# Fitting a minibinder to a putative NUDIX hydrolase

Burying a hydrophobic side chain is usually favorable, but burying a charged one costs it the water around it. A site that mixes the two asks a binder to cover the first while leaving the second solvated or suitably paired. The target here, a putative NUDIX hydrolase from Nitrososphaeria, poses this problem on a stretch of strand where isoleucines lie beside acidic residues. The sequence used may be one domain of the protein.

Target sequence: MKDKDHQLQPLNRVTAICNNSHNEILFLRIQEPEKRETLCLPGDLVRYGELIEETLRQSILRQTTLCVEPIDILGIYSNFDSLNGTHIIESVFVCIITNYPEKGLQLGSNQYVWMNREQIDENMTGINVFKIVKDYYSWRNQKSTYWNTKI

Starting binder, 67 residues: MTPEEQFLEGSMHTLGFTAEERAAQRAEARRTGEPLSDVILRHGEAEGKHVVNLRRIFREKAEAAAQ

Computed backbone of the complex, before any changes:
Amino acid sequence: MKDKDHQLQPLNRVTAICNNSHNEILFLRIQEPEKRETLCLPGDLVRYGELIEETLRQSILRQTTLCVEPIDILGIYSNFDSLNGTHIIESVFVCIITNYPEKGLQLGSNQYVWMNREQIDENMTGINVFKIVKDYYSWRNQKSTYWNTKI
Amino acid sequence: MTPEEQFLEGSMHTLGFTAEERAAQRAEARRTGEPLSDVILRHGEAEGKHVVNLRRIFREKAEAAAQ
Repeated sequence: MKDKDHQLQPLNRVTAICNNSHNEILFLRIQEPEKRETLCLPGDLVRYGELIEETLRQSILRQTTLCVEPIDILGIYSNFDSLNGTHIIESVFVCIITNYPEKGLQLGSNQYVWMNREQIDENMTGINVFKIVKDYYSWRNQKSTYWNTKI
Repeated sequence: MTPEEQFLEGSMHTLGFTAEERAAQRAEARRTGEPLSDVILRHGEAEGKHVVNLRRIFREKAEAAAQ
């Protein structure tokens, strides 16, 4: 028996869909040298001992200065990259921004972008994020979900 | 708008209520004295919208405010 087999566990991520009154989704821009700009959803790896909503609130505040409130869970996604052996379980929440500045966002407009449905492209987001976005728009057909992490 | 007002407005928008419907719900709450959160949930249920988690969140916020 190898100790590695006892230590292999999926990483846990928590991620937000933040919507606005124009039916746009907030993305973060990821700049990498010599690569296309990639769009990702705000989120982070869950910190040990925290409720996943708390990790989400704190991480988005740090990343964007925005305060968000999760109001629903979209779904749980499990992705395994066989090339590097990385397994990520990702909990995706639908969130409302509660401190939207009256004069608009002043934070690095190059770091954040609002994208409507027609602007969002798999080449920009990659396949996993694009699937989440497609599921979000399908979710608006009122499928029920249950979420309660409070002890 | 206050954070609470933004939260309630955002909740109505996310449930898919139009600007006219949201204004009507705000007016109903003022006219009846009912909390806007209750008005939102009632209209959401009546239209078959997904409100189970939002109901819990509204309840938890109300309980926290009472303590």

All structures and binding changes described here are computational predictions, not experimental observations.

The starting binder meets the target mainly through its first helix, which includes Gln6, Phe7, His13 and Thr14, and its fourth, which includes Asn53, Leu54, Ile57 and Lys61. Each mutant is made from the best design so far, called the incumbent, and is compared with it.

## 1. Position 11

The first mutant has aspartate in place of Ser11, a first-helix residue that grazes the target's Ile96. The predicted outcome for binding is a large decline. The model finds no reliable placement for the mutant, plausibly because a carboxylate beside an isoleucine loses water without gaining a partner. The starting design remains the incumbent.

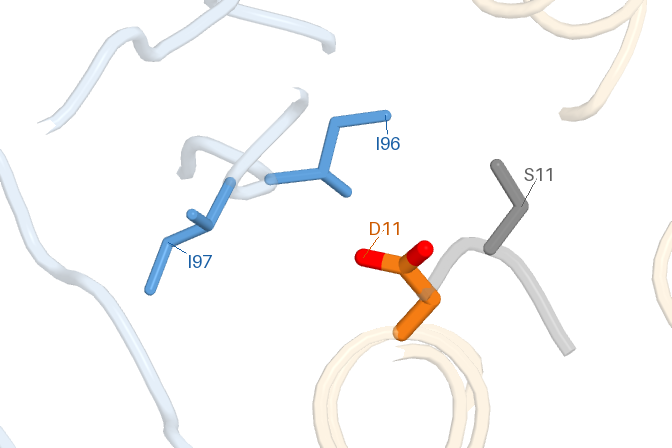
Aspartate in place of Ser11 near target Ile96 and Ile97, with the old side chain gray, the new one orange and target residues blue. In every panel, a dashed line is a polar contact in that particular model; the text counts only contacts that most of the models share.

## 2. Position 53

Histidine goes in place of Asn53, which lies in the fourth helix and both touches and hydrogen-bonds to the target's Asp72. In the model, this mutant looks like a step backward, and it is dropped. Its position on the target is uncertain. Histidine can also donate a hydrogen bond, but its bulkier ring may not reproduce the geometry of the amide.

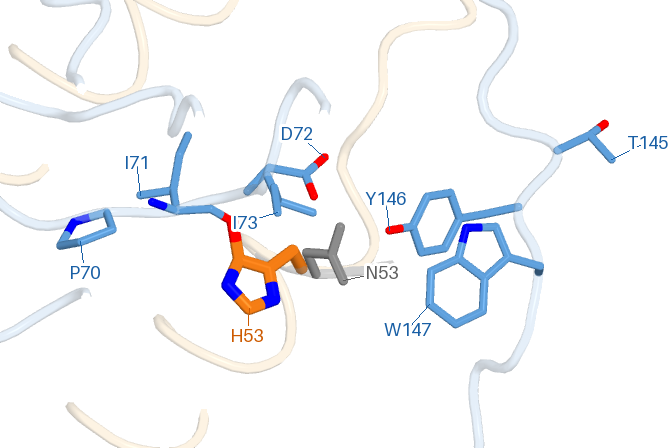
Histidine in place of Asn53, with nearby target residues including Ile71, Asp72 and Tyr146.

## 3. Position 7

Tyrosine is put in place of Phe7, whose ring rests against the target's Glu69, Ile71, Ile96 and Thr98. The substitution leaves a weaker predicted binder, with no dependable bound structure. Only a hydroxyl has been added, which suggests that this patch lacks room or a partner for it. Phe7 stays.

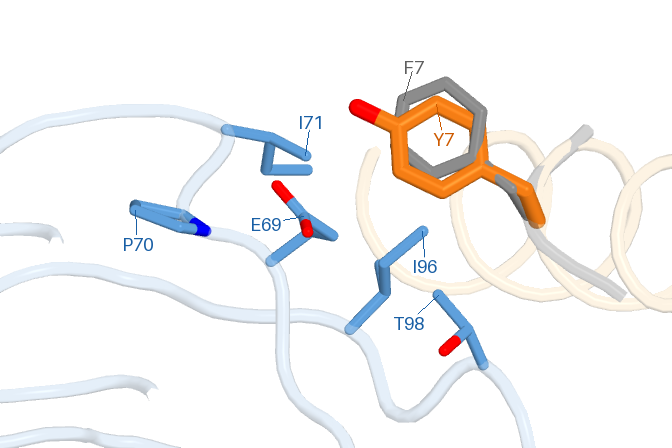
Tyrosine in place of Phe7, beside target Glu69, Pro70, Ile71, Ile96 and Thr98.

## 4. Position 53

This mutant has glutamate in place of Asn53, the hydrogen-bond partner of the target's Asp72. Predicted recognition of the target is poorer, and the incumbent stands. No trustworthy complex emerges. A charged glutamate cannot donate the bond and would repel Asp72, although the decline with histidine suggests that fit matters as well as charge.

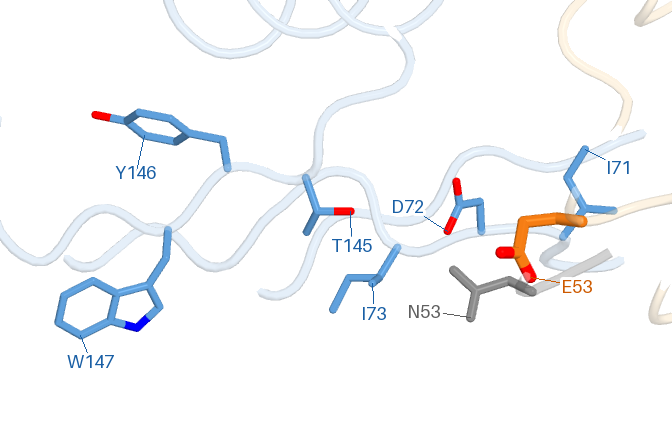
Glutamate in place of Asn53, with nearby target residues including Ile71, Asp72 and Ile73.

## 5. Position 54

The next substitution is tyrosine in place of Leu54, a fourth-helix residue lying against the target's Ile71. The computed outcome is a decline, so leucine is kept.

Tyr54 still reaches Ile71, but the binder shifts. Its Gln6 and His13 lose their hydrogen bonds to the backbone of target Tyr100 and Asn20, respectively, and its Thr14 leaves Ile71. The larger ring seems to preserve the local contact at the expense of the first helix.

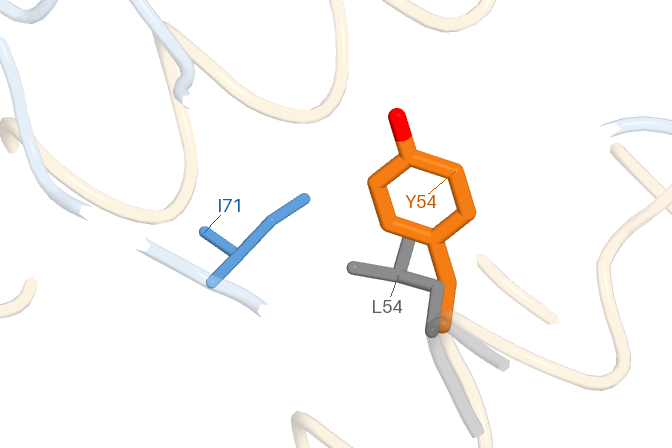
Tyrosine in place of Leu54 beside target Ile71, with the old binder laid onto the new pose.

## 6. Positions 15 and 60

This mutant combines glutamate in place of Leu15, in the first helix, with aspartate in place of Glu60, in the fourth. Neither original residue is in lasting contact with the target. The pair looks like a long step backward in predicted binding and is discarded.

The mutant cannot be placed with confidence, and the contacts offer no explanation. Leucine might support the binder's own fold, and aspartate favors helices less than glutamate does, but the two effects cannot be separated.

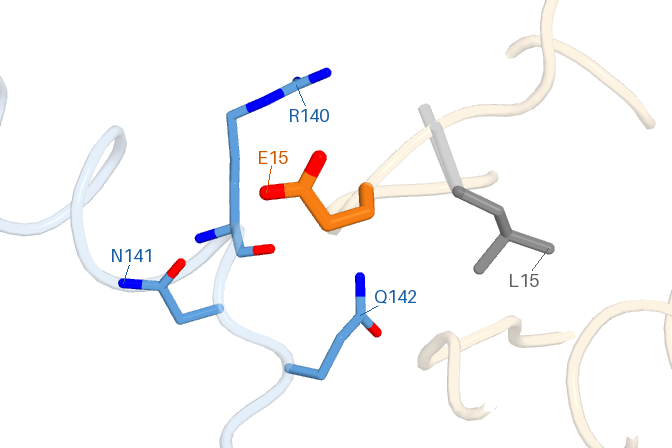
Glutamate in place of Leu15 near target Arg140, Asn141 and Gln142, with the mutant laid onto the earlier design's pose.

## 7. Positions 49 and 53

Aspartate goes in place of Lys49, a loop residue with no persistent target contact, and arginine in place of Asn53, which bonds to the target's Asp72. Together they leave a binder predicted to be weaker, and neither is retained.

No well-defined complex results. Arginine could in principle form a salt bridge with Asp72, but it may be too long for this spot. The charge reversal at position 49 could also be responsible.

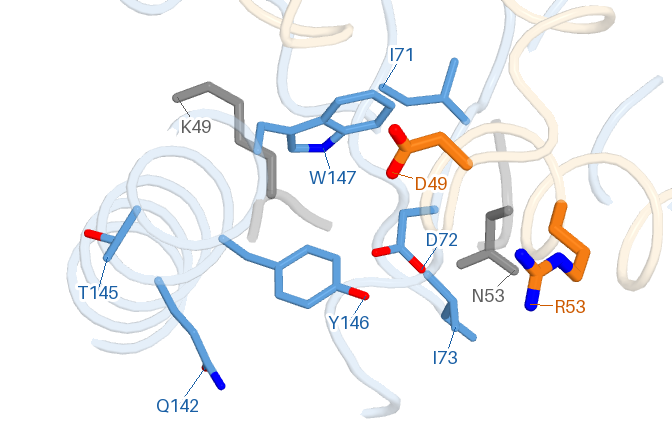
Arginine in place of Asn53 and aspartate in place of Lys49, with target residues including Asp72, Gln142 and Tyr146.

## 8. Positions 7 and 10

Here serine stands in place of Phe7, which covers the target's Ile71 and Ile96, and arginine in place of Gly10, which just brushes Ile96. Computed recognition of the target is far poorer, so the incumbent is unchanged.

The model settles on no credible arrangement. Serine gives up the ring's hydrophobic surface, while arginine brings bulk and charge where there was no side chain. Either could account for the loss.

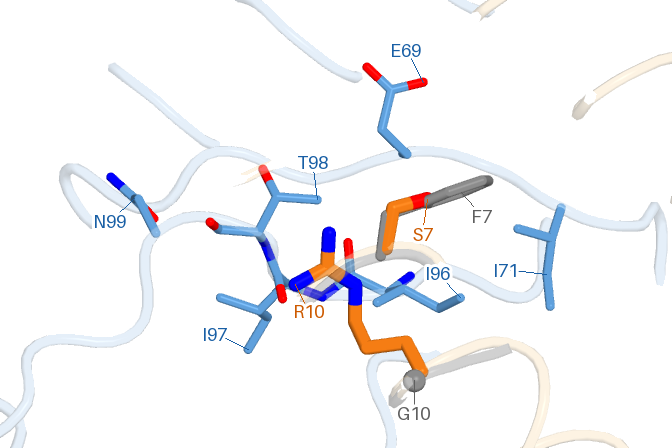
Serine in place of Phe7 and arginine in place of Gly10 near target Ile71, Ile96 and Thr98, with the mutant laid onto the earlier design's pose.

## 9. Positions 48 and 53

Two changes are made: serine in place of Gly48, a loop residue without a stable target contact, and tryptophan in place of Asn53, beside the target's Asp72. The predicted outcome is a steep decline, and both are dropped.

The bound position is again unresolved. The indole may crowd a space suited to a small amide, and the loop may need glycine's flexibility. Every mutant lacking Asn53 has fared worse, although only histidine and glutamate test that position alone.

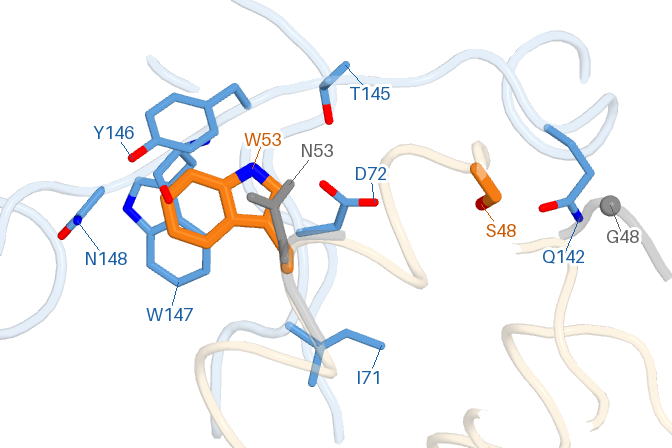
Tryptophan in place of Asn53 and serine in place of Gly48 near target Asp72, Thr145 and Trp147, with the mutant laid onto the earlier design's pose.

## 10. Positions 1 and 15

Glycine is put in place of Met1, at the binder's amino terminus, and alanine in place of Leu15. Neither original side chain engages the target consistently. This mutant looks like a step backward in the prediction and is set aside.

It has no convincing docked structure, and the contacts do not say why. Both mutants that lose Leu15 decline, hinting at a structural role, but each carries a second substitution.

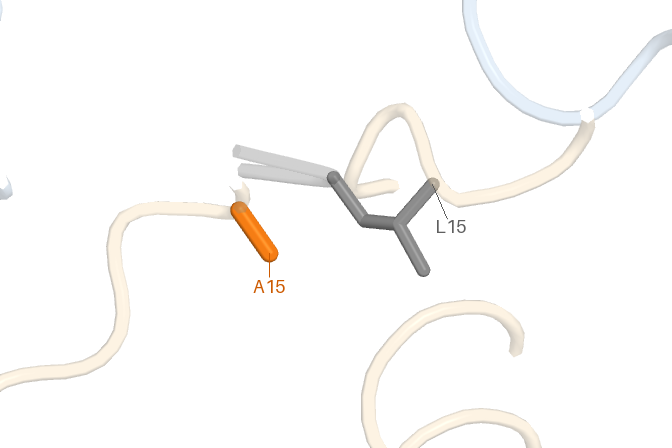
Alanine in place of Leu15, with no target residue close enough to be drawn.

## 11. Position 7

This mutant has proline in place of Phe7, the ring lying across the target's Glu69, Ile71, Ile96 and Thr98. The substitution leaves a much weaker predicted binder, whose placement is uncertain. Proline removes the aromatic surface and lacks the backbone NH used in helical hydrogen bonding, so it probably disturbs both packing and helix. The starting design is still the incumbent.

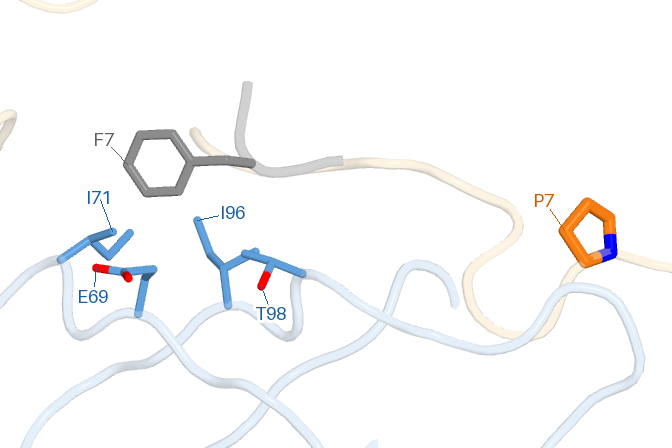
Proline in place of Phe7 near target Glu69, Ile71, Ile96 and Thr98, with the mutant laid onto the earlier design's pose.

## 12. Position 13

Tryptophan goes in place of His13, a first-helix residue that touches the target's Asn20 and Ser21 and hydrogen-bonds to the backbone of Asn20. Predicted recognition of the target is better, and this mutant becomes the incumbent.

Trp13 still lies against Asn20 and Ser21, but it now bonds to target Asn19, while its backbone bonds to target Arg140. The indole likely suits this polar edge because it offers a broader packing surface while retaining an NH donor.

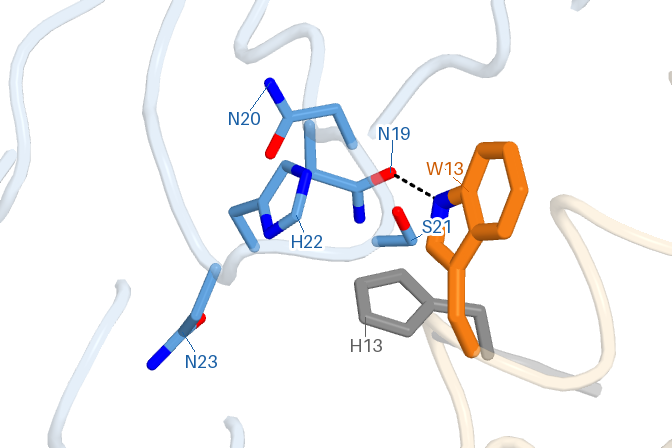
Tryptophan in place of His13, beside target Asn19, Asn20, Ser21, His22 and Asn23.

## 13. Position 61

With Trp13 carried forward, phenylalanine is put in place of Lys61, a fourth-helix residue that forms a salt bridge with the target's Glu69. The computed outcome for binding is a decline, and the substitution is rejected. Phe61 finds no lasting contact with the target. A nonpolar ring presumably has little to offer this acidic neighborhood.

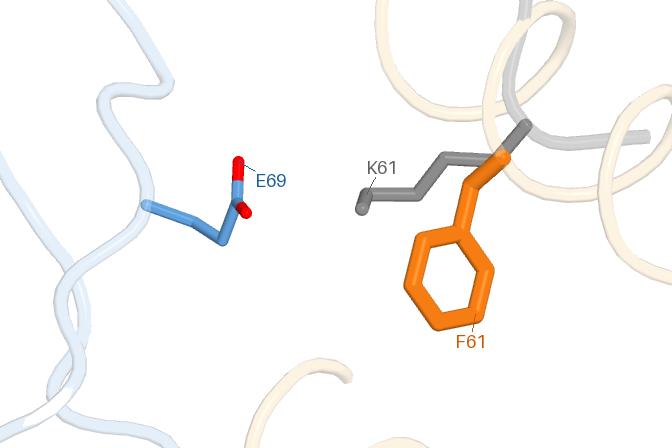
Phenylalanine in place of Lys61, near target Glu69.

## 14. Positions 11 and 61

This mutant pairs threonine in place of Ser11, which grazes the target's Ile96, with arginine in place of Lys61, the salt-bridge partner of target Glu69. In the model it looks like an improvement, and both substitutions join Trp13 in the new incumbent.

Thr11 lightly touches Ile71 and Ile96, while Arg61 only skims Glu69, so the salt bridge itself appears dispensable. Elsewhere, binder Thr14 gains contact with target Asn19 and Ile96, and binder Gly48 forms a backbone-to-backbone hydrogen bond with target Ser144. Threonine's extra methyl may suit the isoleucines, and arginine preserves the positive charge, but neither can be credited alone.

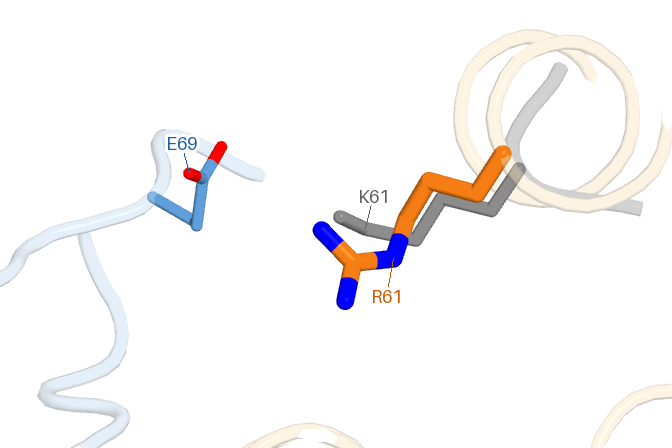
Arginine in place of Lys61, near target Glu69.

## 15. Positions 54 and 61

Isoleucine goes in place of Leu54, which rests on the target's Ile71, and leucine in place of Arg61, which skims target Glu69. The pair leaves a far weaker predicted binder, so the incumbent stands.

Ile54 keeps the Ile71 contact, Leu61 lies against Glu69, and binder Pro3 reaches target Thr98. However, binder Thr14 leaves Ile96, Gly48 loses its bond to Ser144, and binder His50 loses a hydrogen bond to the backbone of target Trp139. Isoleucine's branching close to the backbone may alter the fit, or leucine may cover a carboxylate without compensating its charge.

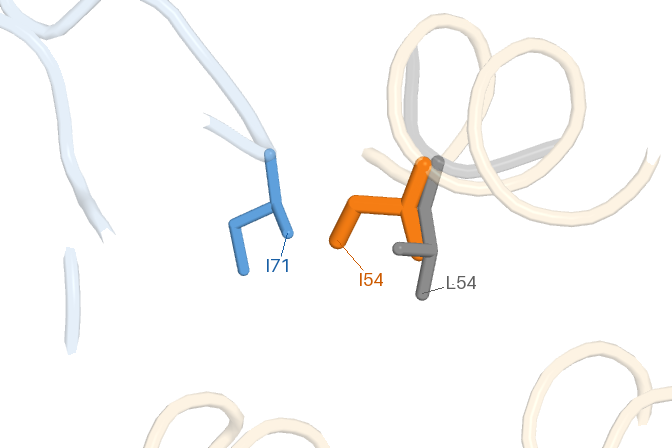
Isoleucine in place of Leu54, beside target Ile71.

## 16. Position 10

Serine is put in place of Gly10, where the first helix passes close to the target's Ile96. Modelled recognition of the target is far poorer, and glycine is kept.

Ser10 makes fuller contact with Ile96, yet binder Phe7 loses target Ile71, and binder Gln6 no longer touches target Asn99 or bonds to its backbone. Even a small side chain seems to act as a wedge here, a reading consistent with the earlier mutant carrying Arg10.

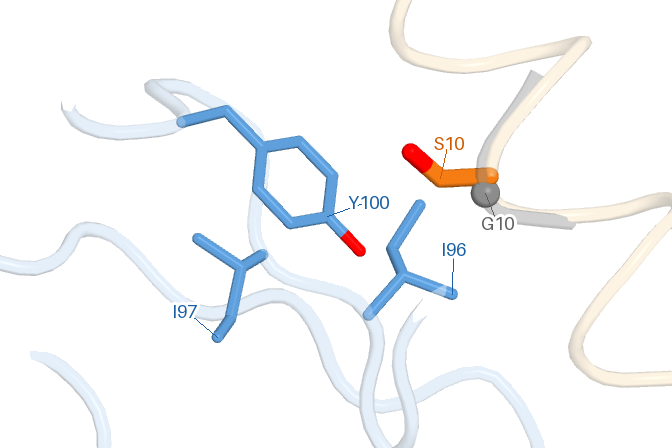
Serine in place of Gly10, beside target Ile96, Ile97 and Tyr100.

## 17. Position 50

This mutant has asparagine in place of His50. That loop residue bonds to the target's Asp72 in the starting design, but in the incumbent it lies against target Trp139 and bonds to its backbone. The predicted outcome is an improvement, and the mutant becomes the incumbent.

Asn50 only brushes target Ile71 and Asp72, and the binder shifts. Its Pro3 now meets target Tyr100 and Glu102, and its Phe7 gains Tyr100, while its Gln6 gives up Thr98 and Asn99. The benefit probably comes from this reseating, which the smaller side chain may permit.

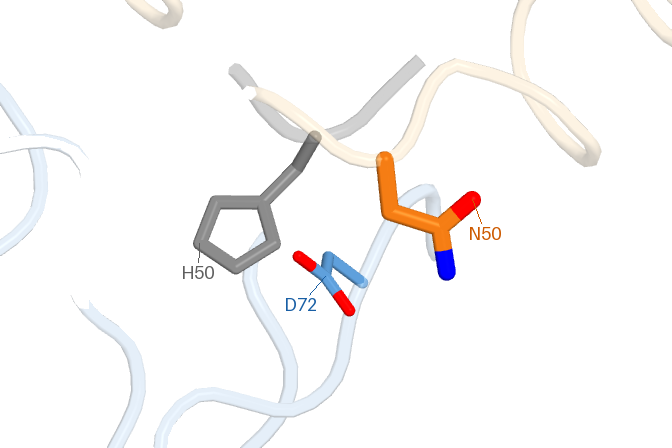
Asparagine in place of His50 near target Asp72, with the old binder laid onto the new pose.

## The resulting design

The best design carries Thr11, Trp13, Asn50 and Arg61. It is predicted to bind far better than the starting design, and its interface is modelled with confidence.

Final sequence: MTPEEQFLEGTMWTLGFTAEERAAQRAEARRTGEPLSDVILRHGEAEGKNVVNLRRIFRERAEAAAQ

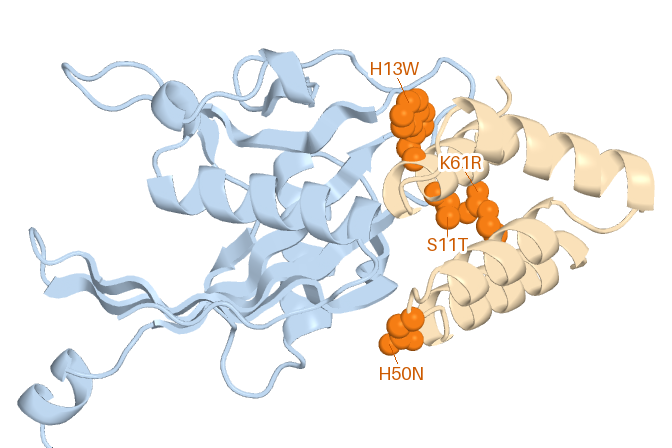
The whole final complex, with the target pale blue, the binder pale orange and the side chains that differ from the start as orange spheres.

## What the predictions favor at this site

The predictions favor hydrophobic cover for the target's Ile71 and Ile96. In the final complex, binder Phe7 spans target Ile96, Thr98 and Tyr100, binder Leu54 rests on Ile71, and binder Thr14 and Ile57 also meet Ile96. Shape appears to matter, since tyrosine does worse at both 7 and 54. Alongside this core, the model prefers glycine at binder position 10 and accepts a small, neutral threonine at 11.

Around the core, the favored side chains can form hydrogen bonds. Binder Trp13 ends up against target Ser21 and Asn23, bonding to the backbone of Ser21 and, through its own backbone, to Arg140. The compact amide of binder Asn53 bonds to the backbone of target Ile71. Position 61 does best with a long basic residue, and Arg61 finally bonds to the backbone of target Thr98. At position 50, asparagine is preferred to histidine despite touching the target less.

The predictions argue against an acid at 11 or 53, bulk at 53, a side chain at 10, proline at 7 and a nonpolar residue at 61. They also advise caution with residues off the interface, such as Leu15. A new contact should be judged by its effect on the whole interface, because it can displace others that are worth more.